Editing a nanobody against RuvA

The target is the Holliday junction branch migration complex subunit RuvA from Bacteroidota.

Target sequence: MFAYIDGKLVFKCAAYVIIEAGGVGYHINISIHTYAKLPETENCKLYVWQHIKEDAHTLYGFADEGERRVFLHLISVSGIGPGTGRMILSSITPDEIQVAIVKGDVPLIQKIKGIGPKTAQRMILELQDKLKKEGIETLSSLPQYNTIKNEALSALVMLGFAKNVAEKALDNVYKRETGDLSVEQLIKFALKSL

Starting nanobody, numbered sequentially along the chain: QVQLQESGGGLVQPGGSLRLSCAASGSISDFNFTGWYRQPPGKQREWVATIFSIGSTLYADSVKGRFAISRDNAKNTVYLQMNDLKPEDTAVYYCNAYDGDDESWGQGTQVTVSS

Predicted starting complex, target first:
Amino acid sequence: MFAYIDGKLVFKCAAYVIIEAGGVGYHINISIHTYAKLPETENCKLYVWQHIKEDAHTLYGFADEGERRVFLHLISVSGIGPGTGRMILSSITPDEIQVAIVKGDVPLIQKIKGIGPKTAQRMILELQDKLKKEGIETLSSLPQYNTIKNEALSALVMLGFAKNVAEKALDNVYKRETGDLSVEQLIKFALKSL
Amino acid sequence: QVQLQESGGGLVQPGGSLRLSCAASGSISDFNFTGWYRQPPGKQREWVATIFSIGSTLYADSVKGRFAISRDNAKNTVYLQMNDLKPEDTAVYYCNAYDGDDESWGQGTQVTVSS
């Protein structure tokens, strides 16, 4: 099956793109999150998922493998098809939907157009434990955590550390430490390992 | 079809600030997202910022830390605060909204950043 399509971006809108590769134009359905990350250049690589039905082949596209993984989790839930999965990722970011599921936040999930209370509860029931097991990276995406982590990252970069090194150090601190961490505590703990 | 009307554009010096407004004829809480795009002279329209129905935001890398999108649901208005403006920010800025079926676009407001 196709893992990605890499070619010339010949058409884009919020709902889909057309990527030309090897003389073939691929129609690829996307979310607004993917659309926002499309390059300005004519070359484009999207990670894809191919939905094969008896009478149709449909491509869904993603900016990275993480977004595709979240999409696949969402559509694994009873009552959530690929169209609904794409709509969810056009109403909330991949990180935020994962946090909402882990936290069991039914009211937030219900705010998504087309998602009722029963579907929101099924999302939590079927996905919560899976996301918790994957969740070191997902739990670190909590809104408050993201704000605090970003401030600490900016401070470490200002101190002269490479962004990727500083970000890895901060992620490791969250793996080791429990409880709520302040920006100052994050910087302090990260510096011990740099 | 919802009507969107931008305002607040103008001429500003580099390093200056502007605040754009986008007034909607209907409830902005009914959209999956609303946001801003811009079209620089001679270039294709490019995405700038999005505010999702649930209130979270997303920005293009070129404007992160300088621009802030917000909304006032009671006034059905979306805002774009633009700080530390640069000549490359010169463009027609368009408001956009998506309701799950259709995109709606405003007519645009000109922002010019020049010394």

All structures here are computed, so every effect on binding is a prediction rather than a measurement.

The first step changes the binder's Phe33 to Tyr in CDR1, and Phe52 to Asn and Leu58 to Phe in CDR2. Against the starting design, our reference, this is predicted to leave a poorer binder. In the reference, both phenylalanines rest on the target's Ile32 and Ser90, with Phe52 also covering Ser91, Ile92 and Thr93. The variant cannot be placed reliably, so its contacts are unknown. Losing the broad nonpolar cover at 52 is one plausible cost, and the reference stays.

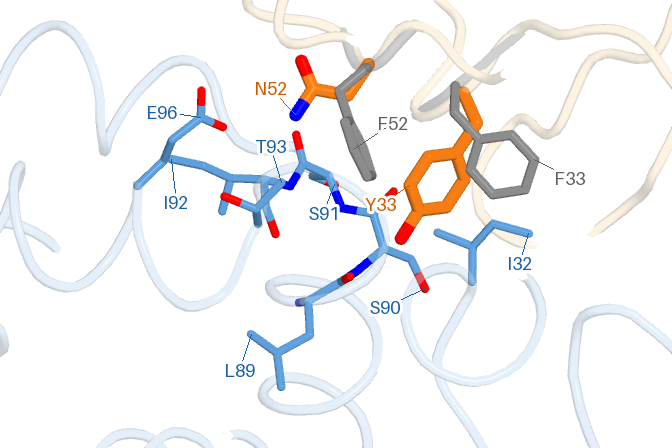
Phe52 to Asn and Phe33 to Tyr, overlaid on the earlier pose near target Ile32 and Ser90 to Thr93, with old side chains gray, new ones orange and target residues blue. Dashes in these pictures mark polar contacts in a single prediction; some don't hold up in repeat predictions, and the text doesn't count them.

Under Phe33 to Val and, in CDR3, Tyr98 to Leu, predicted binding is better. Val33 keeps the contact with target Ile32, while Leu98 settles against target Ala14, Ile32 and Tyr35, where the tyrosine had no steady partner. The binder shifts, giving up hydrogen bonds from its Asn32 to target Ser91 and from its Asp99 backbone to target Lys113. A better nonpolar fit may outweigh those losses. Both edits enter the reference.

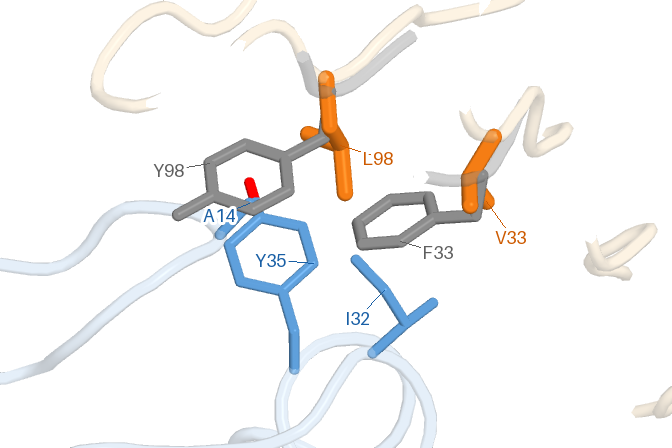
Tyr98 to Leu and Phe33 to Val, with the old binder overlaid on the new pose beside target Ala14, Ile32 and Tyr35.

Next, Thr50 to Tyr and Ser53 to Tyr, both in CDR2, are expected to strengthen the complex greatly. The small original residues only graze the target. In a shifted pose, Tyr50 lies on the target's helical Ile32 and Ala36, and Tyr53 lies along its Ser91, Ile112 and Lys113, hydrogen bonding to Ser91 and the Lys113 backbone. Tyrosine offers a broad ring with a polar tip, which probably fills space left empty before. The pair is carried forward.

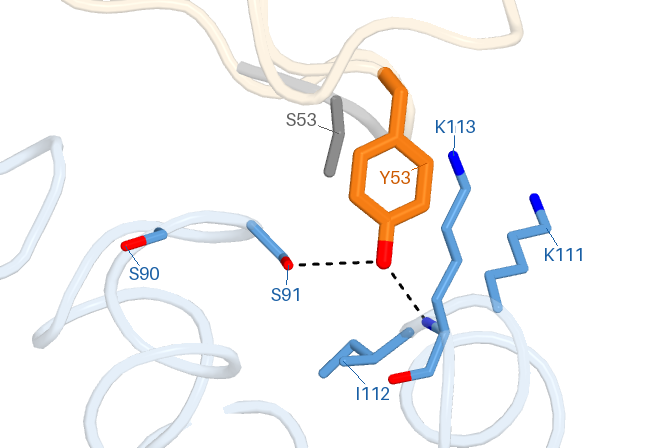
Ser53 to Tyr beside target Ser91, Ile112 and Lys113.

In the variant with Ile54 to Val and Leu98 to Phe, the modelled interaction is much weaker. Ile54 reaches the target's Ser91, Ile92, Leu108 and Lys111, whereas the shorter valine keeps only Ile92 and Lys111. Phe98 loses target Tyr35, and as the pose moves, the binder's Tyr53 lets go of Ser91. Both replacements are nonpolar, which suggests that shape matters as well as greasiness. Neither is kept.

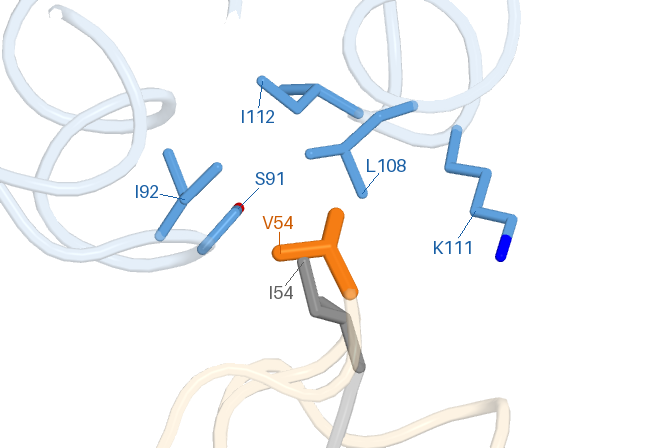
Ile54 to Val among target Ser91, Ile92, Leu108 and Lys111.

Phe52 to Leu with Tyr53 to Phe, when placed in the reference, shifts predicted binding favorably. Leu52 drops target Ile32 and Ser90 and sits on Ser91 and Ile92. Phe53, lacking a hydroxyl, gives up the tyrosine's hydrogen bonds and leans on target Lys111 and Ile112. The binder resettles: its Asn32 meets target Met87 and bonds to the Ser90 backbone, and its framework Tyr37 bonds to target Tyr35. The gain may come from this overall reseating. This variant becomes the reference.

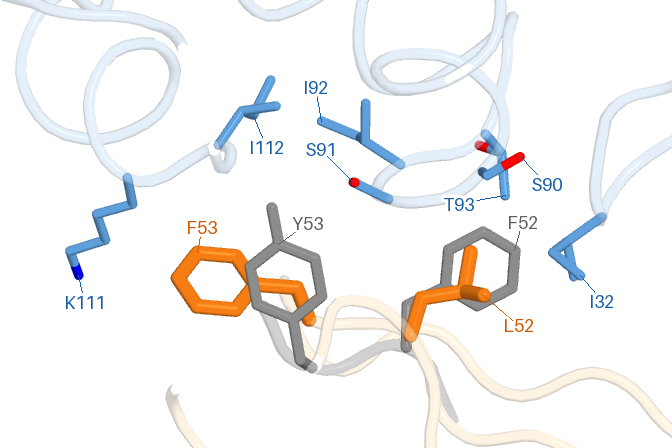
Phe52 to Leu and Tyr53 to Phe near target Ser91, Ile92, Lys111 and Ile112.

Against that reference, Tyr50 to Thr and Leu52 to Val are predicted to leave a far poorer binder. Tyr50 now covers target Ile32 and Tyr35, and Leu52 covers Ser91 and Ile92. No dependable pose emerges for the variant, but both replacements are shorter and may fail to reach these surfaces. The edits are dropped.

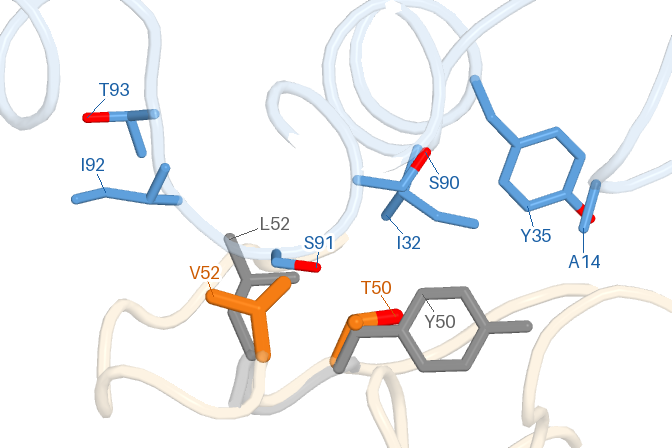
Leu52 to Val and Tyr50 to Thr, overlaid on the earlier pose near target Ile32, Tyr35, Ser91 and Ile92.

Under Asn32 to Arg, Leu52 to Asn and Asp101 to Pro, computed binding is much worse. Arg32 leaves target Met87 and Ser90 for Ser91 and Lys111, bonding to the latter's backbone. Asn52 trades leucine's packing for a hydrogen bond to target Glu96. Pro101 in CDR3 cannot maintain the aspartate's salt bridge to target Arg86, and the binder's Tyr37 loses its bond too. New hydrogen bonds apparently do not repay these losses, and the reference stands.

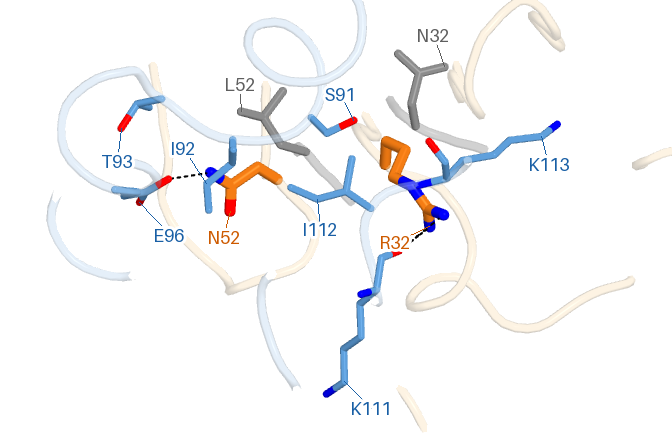
Leu52 to Asn and Asn32 to Arg near target Ser91, Ile92, Glu96 and Lys111.

Ile54 to Asn together with Leu58 to Glu is expected to weaken the complex severely. In the reference, Ile54 nestles against target Ile92 and Leu108 while its backbone bonds to that of Ser91, and Leu58 touches target Ala36. The variant's placement is too uncertain to read. Burying an amide or a charge against nonpolar groups costs hydration, a possible reason here. Both edits are set aside.

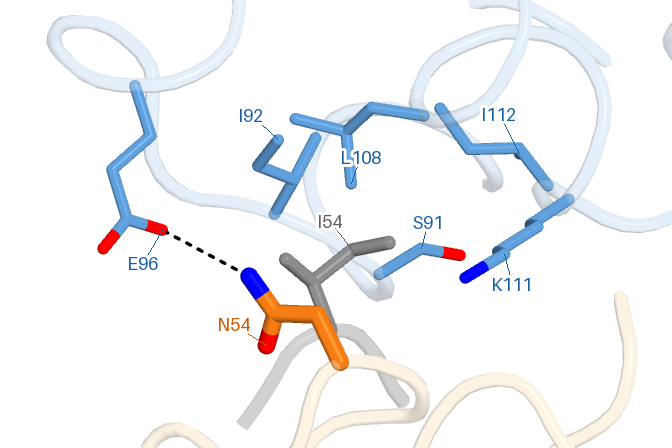
Ile54 to Asn near target Ser91, Ile92 and Leu108.

With Tyr50 to Thr, Leu52 to Phe and Ile54 to Thr, the predicted interaction is weakened. Thr50 loses target Tyr35 and only brushes Ile32, while Phe52 spreads onto target Ile32 and Thr93. Thr54 keeps target Ile92 and exchanges Leu108 and the Ser91 bond for a hydrogen bond to Glu96. The pose moves, taking the binder's Val33 off Ile32. Removing the ring at 50 is a shared feature of this step and an earlier loss, though it is never tested alone. The reference is unchanged.

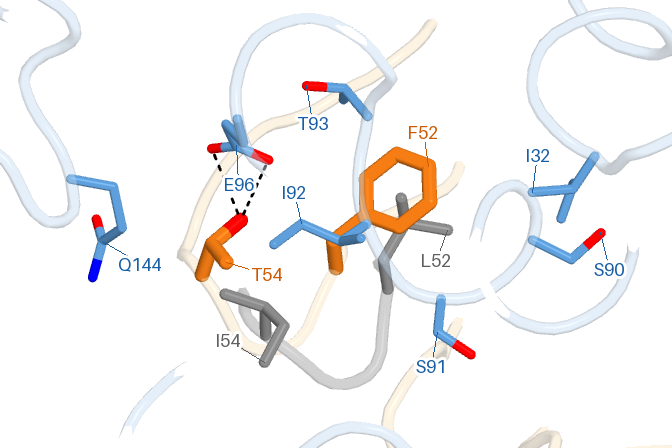
Leu52 to Phe and Ile54 to Thr near target Ile32, Ser91, Ile92, Thr93 and Glu96.

Placing Tyr50 to Lys and Ser56 to Leu in the reference shifts predicted binding very unfavorably. The variant has no trustworthy pose. By inference, lysine brings a charge to the target's Ile32 and Tyr35, where a ring lay, and leucine cannot supply the hydrogen bond that Ser56 gives to target Glu96. Neither edit is retained.

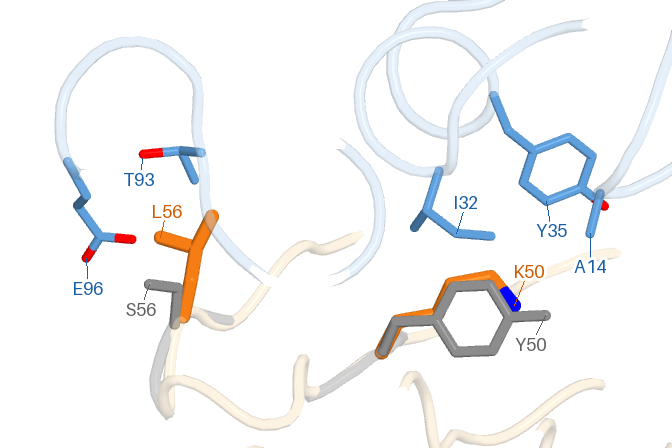
Tyr50 to Lys and Ser56 to Leu, overlaid on the earlier pose near target Ile32, Tyr35 and Glu96.

Phe53 to Tyr, Ser56 to Tyr and Gly100 to Asn are predicted to leave a much poorer binder than the reference. Beforehand, Phe53 lies on target Lys111 and Ile112, Ser56 bonds to Glu96, and Gly100 skims Met87. The new contacts cannot be established. Since tyrosine at 53 has been accommodated before, added bulk at 56 or lost glycine flexibility at 100 seems the likelier problem. The reference holds.

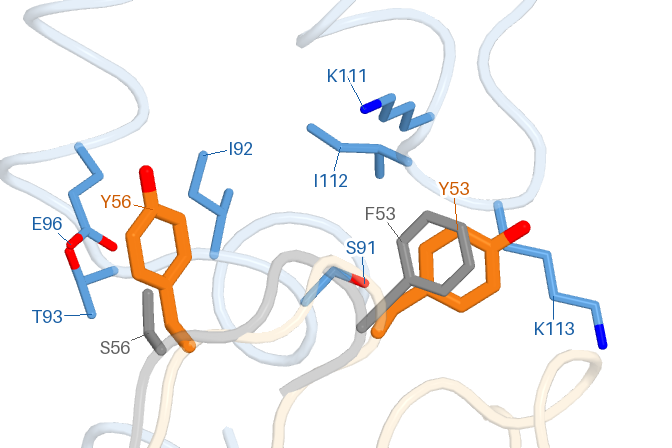
Phe53 to Tyr and Ser56 to Tyr near target Glu96, Lys111 and Ile112.

Under Val33 to Leu and Leu58 to Phe, modelled binding is far worse. Val33 and Leu58 rest on the target's Ile32 and Ala36, neighbors on one helix face. Larger side chains might crowd that face, although the variant gives no reliable pose to check, and the starting design did carry phenylalanine at 33. Both edits are discarded.

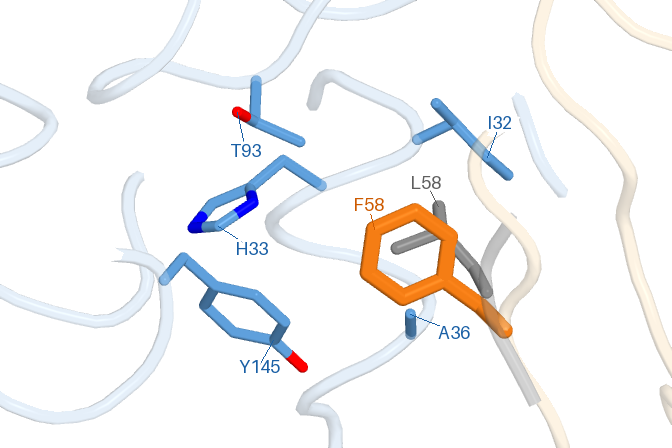
Leu58 to Phe near target Ile32, His33 and Ala36.

Ser56 to Thr with Asp101 to Tyr is expected to leave the complex about as strong as before. Thr56 preserves the hydrogen bond to target Glu96 and adds some packing. Tyr101 replaces the Arg86 salt bridge with packing on the target's Ala14, Ala15 and Arg86, plus hydrogen bonds to its Ser90 and Ile30 backbone. Meanwhile, the binder's Asn32 loses its bond to Ser90. Gains and losses seem to cancel, so the reference stays.

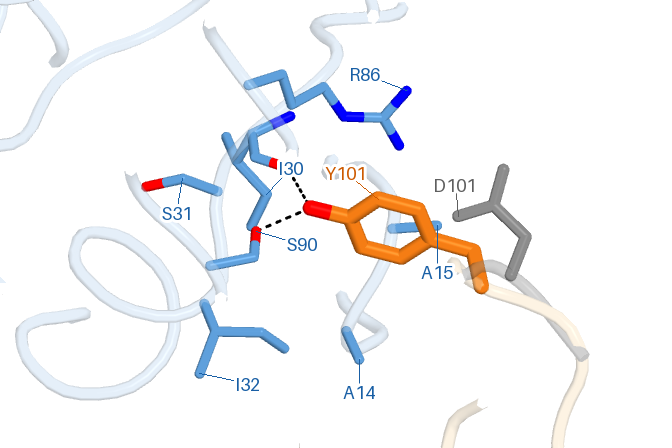
Asp101 to Tyr among target Ala14, Ala15, Ile30, Arg86 and Ser90.

In the variant with Thr34 to Met, Phe53 to Tyr and Ile54 to Thr, the computed interaction is strengthened. Thr54 stays on target Ile92 but leaves Leu108 and bonds to Glu96. Tyr53 extends beyond the target's Lys111 and Ile112 to Ser91, Ile92 and Leu108, bonding to the Leu108 backbone. In the shifted pose, the binder's Asn32 swaps target Met87 and Ser90 for bonds to Ser91 and the Lys111 and Lys113 backbones. Position 34 makes no steady contact either way, so contacts cannot explain its role. Tyr53 and Thr54 each appeared in an unfavorable variant and may work best together, the ring covering what the threonine vacates. All three edits join the reference.

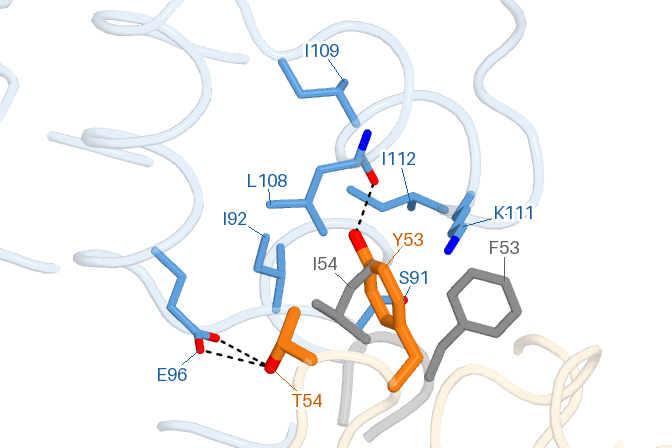
Phe53 to Tyr and Ile54 to Thr near target Ser91, Ile92, Glu96, Leu108 and Ile112.

Val33 to Ala with Thr54 to Ile moves predicted binding unfavorably. Alanine scarcely reaches target Ile32, on which valine sat. Ile54 regains target Leu108 and the Ser91 backbone bond but forfeits Glu96, and the shifted binder loses the bonds from its Asn32 to target Ser91 and Lys111. Either edit could be responsible, and neither is kept.

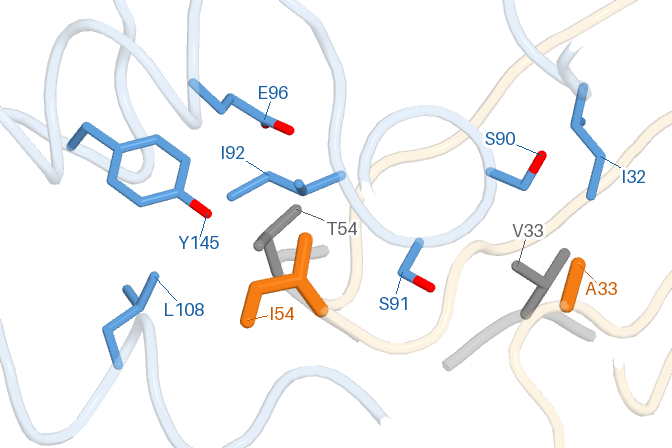
Thr54 to Ile and Val33 to Ala near target Ile32, Ile92, Glu96 and Leu108.

Against the reference, Tyr50 to Glu, Tyr53 to Leu and Leu98 to Thr are predicted to leave a far poorer binder. Leu98 by now only grazes target Ile32, but Tyr50 covers Ile32 and Tyr35, and Tyr53 spans the surface from Ser91 to Ile112. The variant cannot be positioned with confidence, and losing both rings is the likeliest cause. The reference remains.

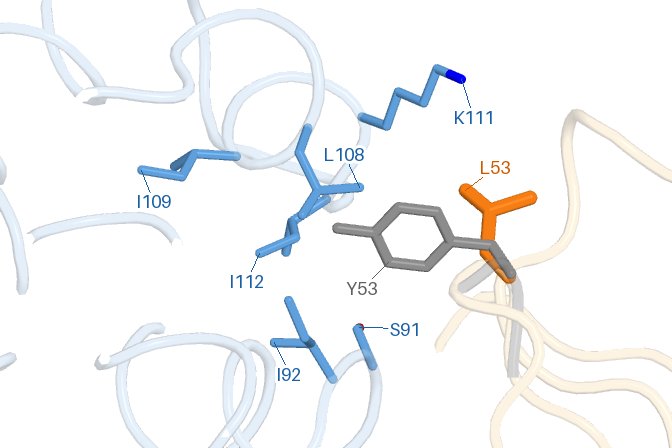
Tyr53 to Leu, overlaid on the earlier pose among target Ser91, Ile92, Leu108, Lys111 and Ile112.

The best design overall carries Val33, Met34, Tyr50, Leu52, Tyr53, Thr54 and Leu98. It is predicted to bind far better than the start, with a confidently modelled interface.

Final sequence: QVQLQESGGGLVQPGGSLRLSCAASGSISDFNVMGWYRQPPGKQREWVAYILYTGSTLYADSVKGRFAISRDNAKNTVYLQMNDLKPEDTAVYYCNALDGDDESWGQGTQVTVSS

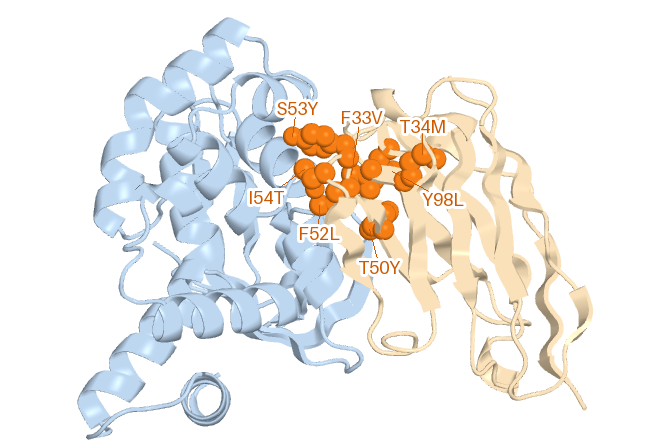
The whole final complex, with the target pale blue, the binder pale orange and side chains that differ from the start as orange spheres.

The predictions favor nonpolar cover on two patches of RuvA, with hydrogen bonds around them, though edits made in groups leave individual credit uncertain. The target's Ile32, Tyr35 and Ala36 suit the binder's Tyr50, flanked by Val33, Trp47 and Leu58. The patch around target Ser91, Ile92, Leu108 and Ile112 suits leucine at binder position 52 and an aromatic ring at 53, with tyrosine preferred alongside Thr54.

At the edges, the models favor small hydroxyl side chains at binder positions 54 and 56 facing target Glu96, and Asn32 bonding to target Ser91 and the nearby backbone. The binder's Asp99 and Asp101 pair with target Lys113 and Arg86, although tyrosine at 101 appears tolerated. The predictions argue against a small or charged residue at 50, asparagine or valine at 52 or 54, a bulky residue at 56, and phenylalanine or glutamate at 58.